# Fitting a helical minibinder to an archaeal Lrp/AsnC regulator

How does a small helical protein grip a surface of strands and loops, where greasy and aromatic side chains lie beside charges and exposed backbone? It has to cover the nonpolar patches while leaving the polar groups with partners or access to water. That is the problem posed by this target, an archaeal Lrp/AsnC family transcriptional regulator, or possibly one domain of it. Every structure here is a model, and each effect on binding is computed rather than measured.

Target sequence: MKNKKRVMAYVLAVVATGREYDIFEQVLKLKGVKEAVITYGLWDLVLKIEVDDLTELDKVISKIRTLHGIERTTTLIGV

Starting binder, a 77-residue minibinder: SRAERLLRAAYAAAREGDSASMFNFLERIEGEVSQNVFKLVASFLATVYEQKPSSEEEFEEIAEEYREMIREEIANE

Backbone model:
Amino acid sequence: MKNKKRVMAYVLAVVATGREYDIFEQVLKLKGVKEAVITYGLWDLVLKIEVDDLTELDKVISKIRTLHGIERTTTLIGV
Amino acid sequence: SRAERLLRAAYAAAREGDSASMFNFLERIEGEVSQNVFKLVASFLATVYEQKPSSEEEFEEIAEEYREMIREEIANE
């Protein structure tokens, strides 16, 4: 659909120790991932995602979750 | 103070508890605060969203550590 509002989300992830920078580089290659930053506290990574719809969001999240070393994710969707 | 206003607003978003409220708050502050402050607020909200604290004591246990870190980051700006 033309001129539709895009779907945006922040995904926070916990990753396996020692995998942070490798996963950081891999997520930036995924379609729809606009930004990635390494963080601290209970989470290791924050991603900003912008895609066309919820179906595309599900695809990107699924790809993130299949990366070797991703232990868990939480998604804050801006719907 | 700047820190207190930010914390009050972050707590309000956290107490709403839904992802849209938390996302909207993060997007609003992304250009207003340093990246280090943004990361701390994002981590705080995601922790609240995942853990779903059911009491003030549980909420404060999550918030206490982030509050100090956020205050320190803002004081250093």

Each step swaps binder residues in the best design so far, the incumbent, and is judged against it.

## Helix 2, the following loop and the target's Y10

Step 1 is F23L+L26I. In helix 2, F23 lies across target M8, A9, Y10, I77 and G78, while L26 rests on target Y10. The predicted binding outcome is a large loss. The model cannot place the binder reliably, so there are no new contacts to read. Trading a broad ring for leucine and adding a β-branched residue may spoil the fit, but the two effects cannot be separated.

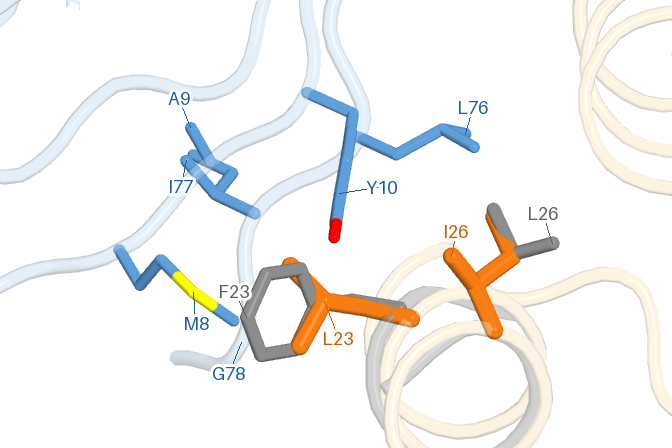
F23L+L26I with target M8, A9, Y10, L76, I77 and G78, showing old side chains in gray, new ones in orange and target residues in blue. In every panel, a dashed line is a polar contact in that particular model; some don't hold up in repeat predictions, and the text doesn't count them.

Step 2 is E30K+I74M. The loop residue E30 hydrogen-bonds to target Y10 and pairs with target K48, but sits near the like charge of target E35. I74, in helix 4, has no lasting contact. Together the swaps are predicted to make the binder superior, and it becomes the incumbent. K30 keeps the hydrogen bond and pairs with target E35, though it is now near target K48. Binder E27 takes over that lysine and also bonds to target Y10, while binder E73 bonds to target Y40. Giving both target charges a partner plausibly helps, although M74, still without steady contact, could contribute indirectly.

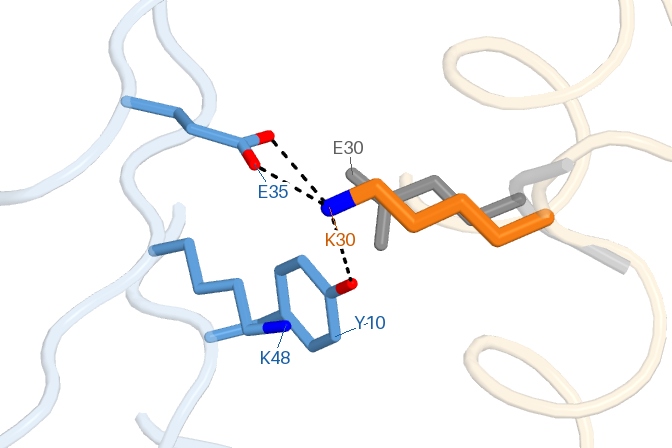
E30K beside target Y10, E35 and K48.

Step 3 is A20F+K30F+L45V. A20 in helix 2 shares a backbone hydrogen bond with target I77, K30 engages target Y10 and E35, and L45 in helix 3 grazes target L76. In the model, the binder ends up binding far worse. F20 reaches target G78 and V79 but lacks the backbone bond, F30 merely leans on target E35, and V45 still grazes target L76. The new packing probably fails to repay the lost polar bonds.

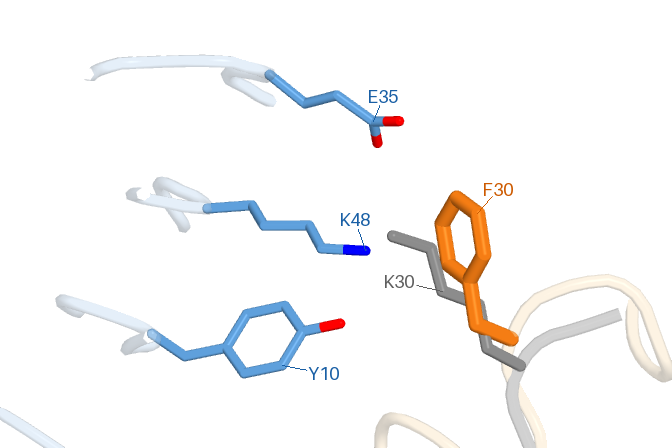
K30F beside target Y10, E35 and K48.

## Helix 3 and its neighbors along the target's loops

Step 4 is R8A+K39G+V48A. K39, in helix 3, bonds to the backbone of target I38 and lies against target T39 and Y40. R8 in helix 1 and V48 in helix 3 have no persistent contacts. The computed result is a gain, and all three swaps carry forward. G39 and binder L40 now make backbone hydrogen bonds to target T39, while binder A42 meets target V46 and binder S43 meets target W43. Removing the lysine side chain may let the helix settle closer, though the alanines are not tested separately.

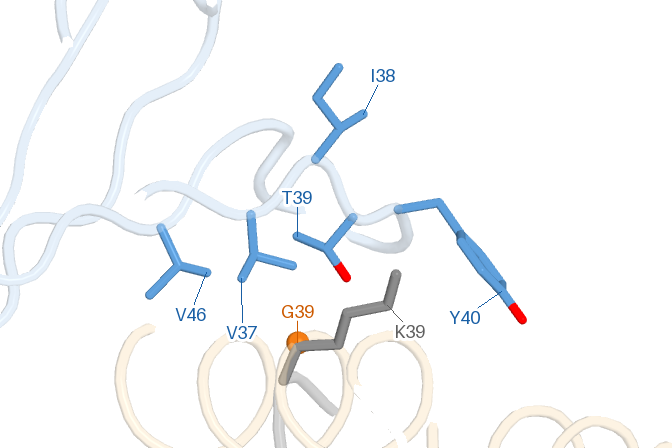
K39G with target V37, I38, T39, Y40 and V46.

Step 5 is S19L+M22P+E27Y, all in helix 2. S19 touches target L76 and I77 and bonds to the latter's backbone, M22 rests on target L76, and E27 engages target Y10 and K48. The predicted binder is far inferior to the incumbent. L19 only brushes target I77, and Y27 lies on target M8 and K48 without the former polar bonds. P22 still touches target L76, but proline tends to disrupt a helix. Any of these could be costly.

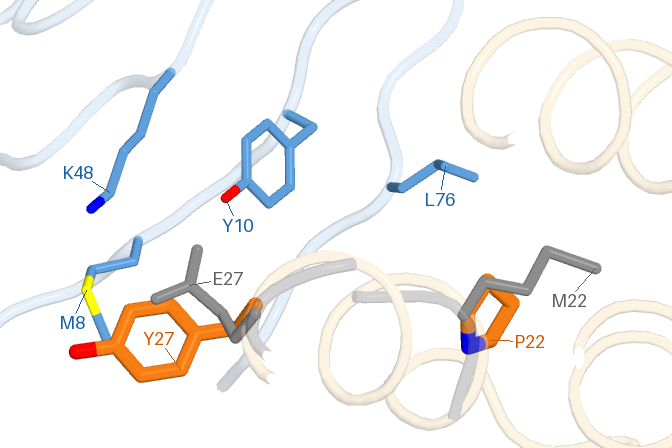
E27Y and M22P with target M8, Y10, K48 and L76.

Step 6 is T47A. This helix 3 threonine sits against target L42 and hydrogen-bonds to target W43. The binder is expected to bind about as well as before, so the incumbent stays. A47 only skims both residues, while binder Y66 picks up target L42. The hydrogen bond seems dispensable, perhaps because nearby packing compensates.

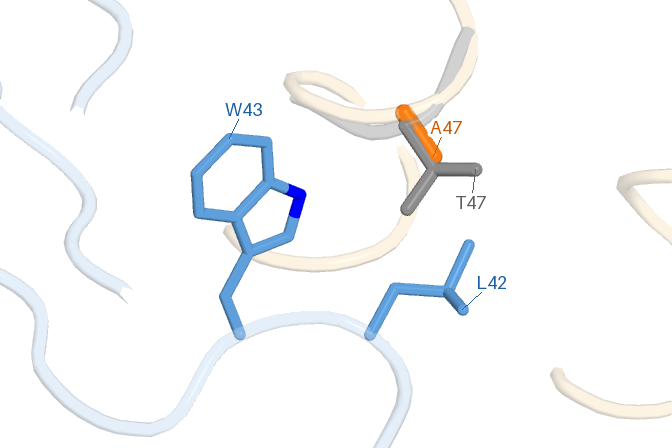
T47A beside target L42 and W43.

Step 7 is Q35V+G39D+E50K, all in helix 3. Q35 touches target V37, G39 bonds to target T39, and E50 lies on target W43 while pairing with target R72. The modelled outcome is a large loss. V35 loses contact, and K50 only grazes target T73 and T74, with no salt bridge. D39 presses on target T39, and the backbone bonds and packing gained in step 4 disappear. Crowding at 39 and the charge reversal at 50 are both plausible causes.

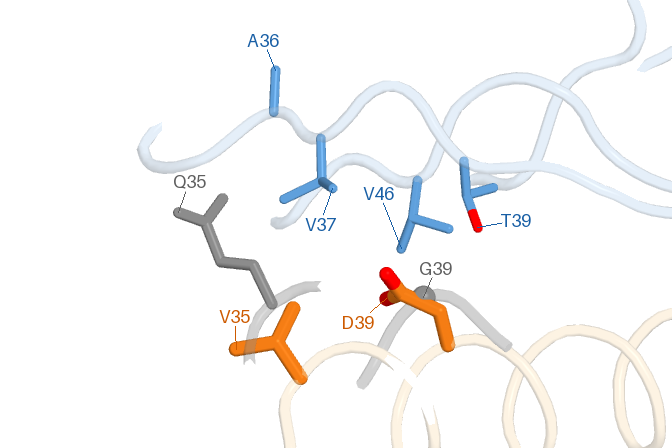
G39D and Q35V with target A36, V37, T39 and V46.

Step 8 is E50D, which shortens the acid contacting target W43 and R72. The prediction puts it on par with the incumbent, which is retained. D50 keeps both interactions and also touches target T74. Charge appears to matter more here than exact length.

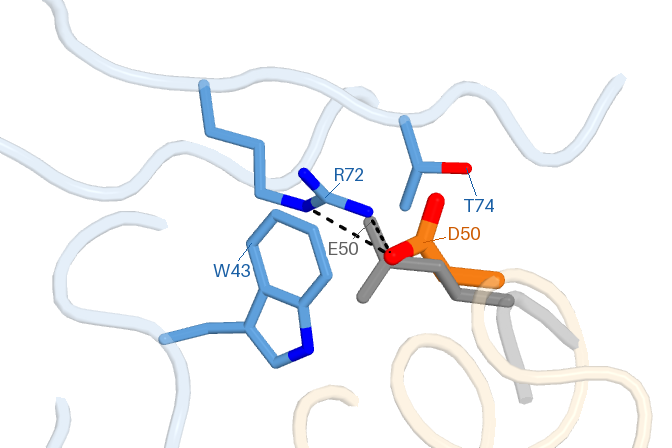
E50D with target W43, R72 and T74.

## Polar contacts around the target's aromatic rings

Step 9 is E27W. The glutamate lies against target Y10, hydrogen-bonds to it and forms a salt bridge with target K48. The binder ends up binding worse in the model. W27 covers target M8 and K48, but both polar bonds vanish, as does the bond from binder K30 to target Y10. This single swap suggests that a large ring cannot replace the polar network, consistent with step 5.

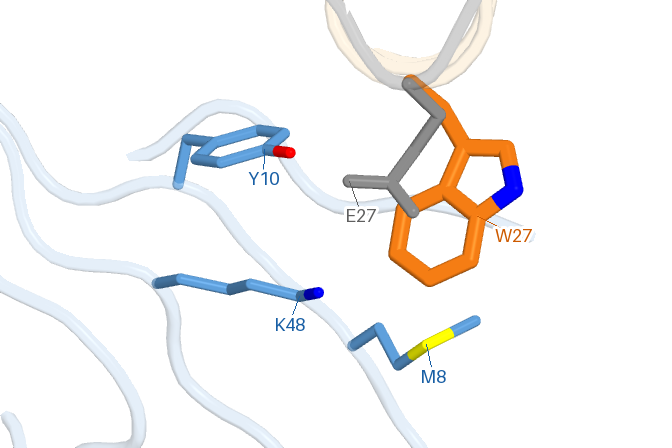
E27W with target M8, Y10 and K48.

Step 10 is E73Q. In helix 4, E73 both touches and hydrogen-bonds to target Y40. The computed outcome is a wash, and E73 stays. Q73 loses the packing but keeps the hydrogen bond, which apparently needs no charge.

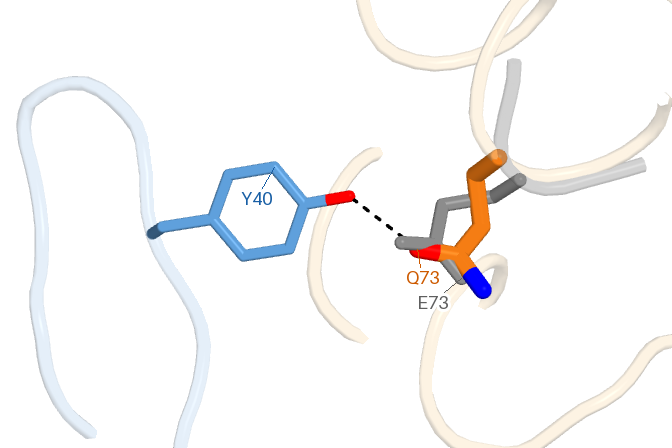
E73Q beside target Y40.

Step 11 is T47I, again replacing the threonine that contacts target L42 and W43. The swap is predicted to leave the binder far inferior. I47 still touches target L42 but cannot make the hydrogen bond. Binder E50 loses its salt bridge to target R72, and binder Y66 and M69 lose contact with target G41. Since alanine also lacks the hydrogen bond and is tolerated, the likelier problem is extra bulk displacing neighboring contacts.

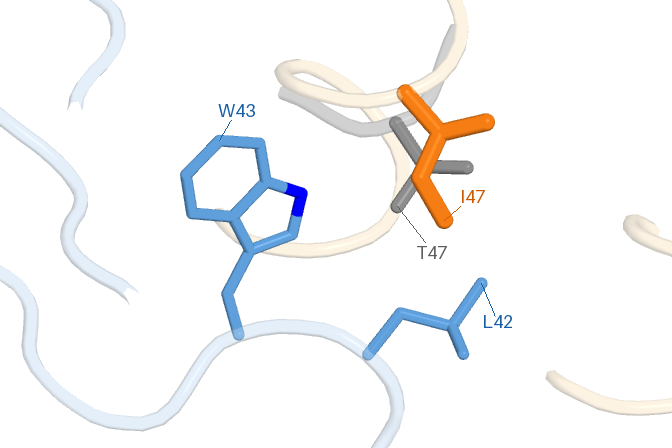
T47I beside target L42 and W43.

Step 12 is S19I+F23Y+E27D. S19 bonds to the backbone of target I77, F23 covers target M8, A9, Y10 and G78, and E27 links to target Y10 and K48. Modelled binding ends up far worse. I19 touches target L76 and I77 without the hydrogen bond, and Y23 extends to target K48 and I77. D27 keeps its polar bonds, but binder K30 loses its bond to target Y10. The lost bonds or the added hydroxyl in a greasy patch could be responsible.

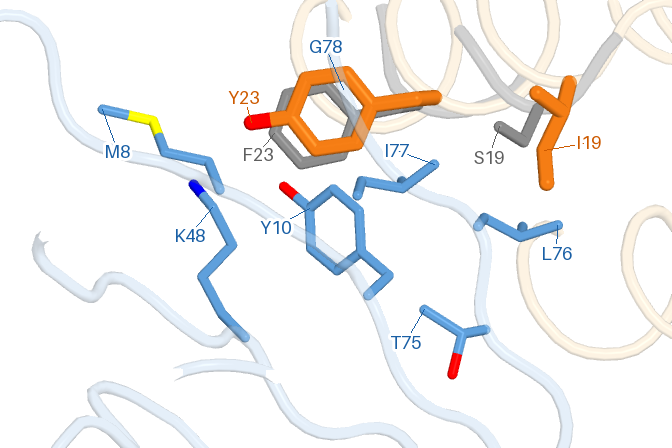
F23Y and S19I with target M8, Y10, K48, T75, L76, I77 and G78.

Step 13 is K30F+L40M+Y49H. K30 engages target Y10 and E35. In helix 3, L40 bonds to target T39 and touches target Y40, and Y49 rests on target L76. The predicted outcome is a large loss. M40 and H49 keep those contacts, whereas F30 again lies on target E35 without polar bonds, and binder M69 and E73 lose contacts with the target loop. The echo of step 3 casts suspicion on F30, though it is never tested alone.

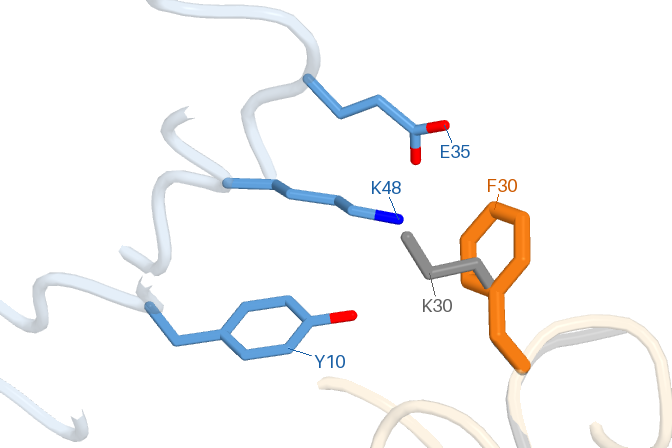
K30F with target Y10, E35 and K48.

## From helix 1 to the contact face

Step 14 is Y11E, at a helix 1 position that makes no steady contact with the target. The swap is predicted to make the binder superior, and it joins the incumbent. E11 has no steady contact either, and binder E73 merely stops packing against target Y40. The contacts do not explain this gain.

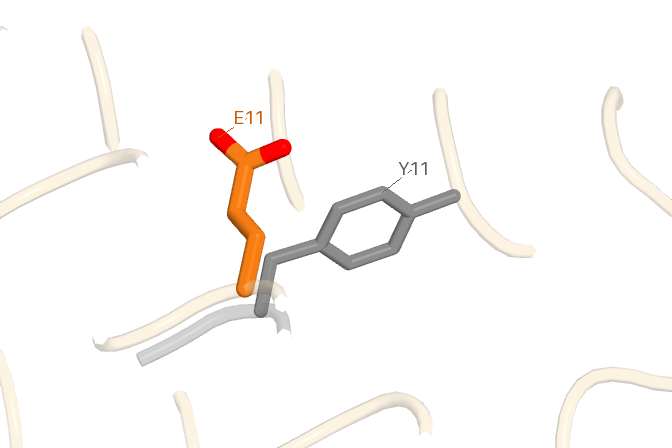
Y11E, with no target residue near enough to be drawn.

Step 15 is F23P+E50L. F23 covers the patch around target M8 and Y10, and E50 contacts target W43 and R72. The binder is expected to bind far worse. P23 still reaches much of the patch, and L50 keeps target W43 but loses the salt bridge. A strained helix 2 and an unpaired target arginine are both reasonable explanations.

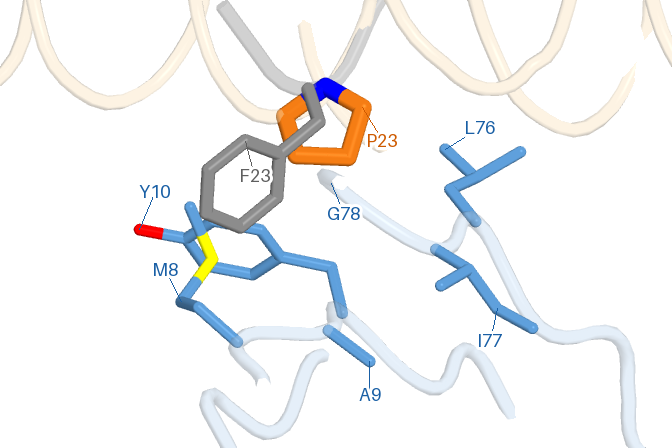
F23P with target M8, A9, Y10, L76, I77 and G78.

Step 16 is E27N+G39H+E50P. The outgoing residues engage target Y10 and K48, target T39, and target W43 and R72, respectively. The computed outcome is a large loss, with no trustworthy bound arrangement to inspect. Removing two acids, filling the space at 39 and putting proline in helix 3 could each contribute.

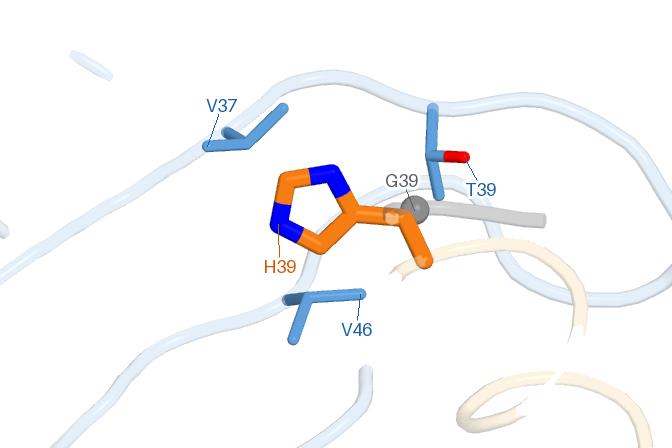
G39H with target V37, T39 and V46.

## What this surface asks of a binder

The best design is the incumbent from step 14. It carries R8A+Y11E+E30K+K39G+V48A+I74M and is predicted to bind far better than the start, with a confidently modelled interface.

Final binder: SRAERLLAAAEAAAREGDSASMFNFLERIKGEVSQNVFGLVASFLATAYEQKPSSEEEFEEIAEEYREMIREEMANE

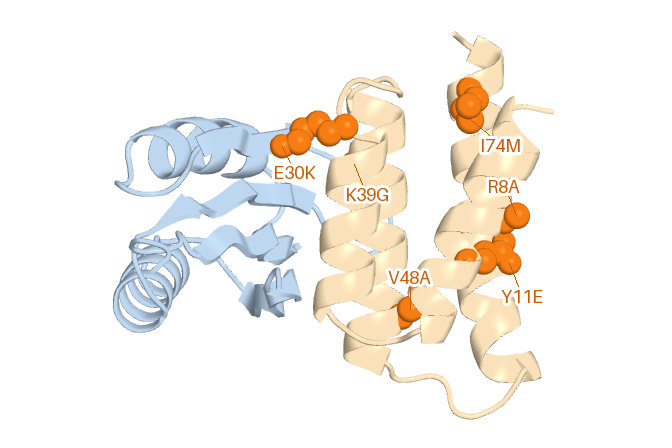
The whole final complex, with the target in pale blue, the binder in pale orange and side chains that differ from the start as orange spheres.

Over the target's strands, the predictions favor keeping nonpolar cover: binder F23, L26 and F38 around target Y10, and binder M22 and Y49 on target L76. Binder S19 adds a hydrogen bond to the backbone of target I77. The evidence for changing these positions comes only from combined swaps, and F38 is untested.

At the charged sites, the predictions favor an acid at binder 27 for target K48, lysine at 30 for target E35, and either glutamate or aspartate at 50 for target R72. Along the target's T39 to W43 loop, they favor a close fit, with glycine at binder 39, threonine or alanine at 47, and a hydrogen-bonding glutamate or glutamine at 73. Glutamate at 11 is also favored, for reasons the interface does not reveal.

The clearest things to avoid, by these predictions, are isoleucine's bulk at binder 47 and a large ring at 27. Combined swaps also caution against phenylalanine at 30, larger residues at 19 or 39, loss of the acid at 50, and proline in the contact helices.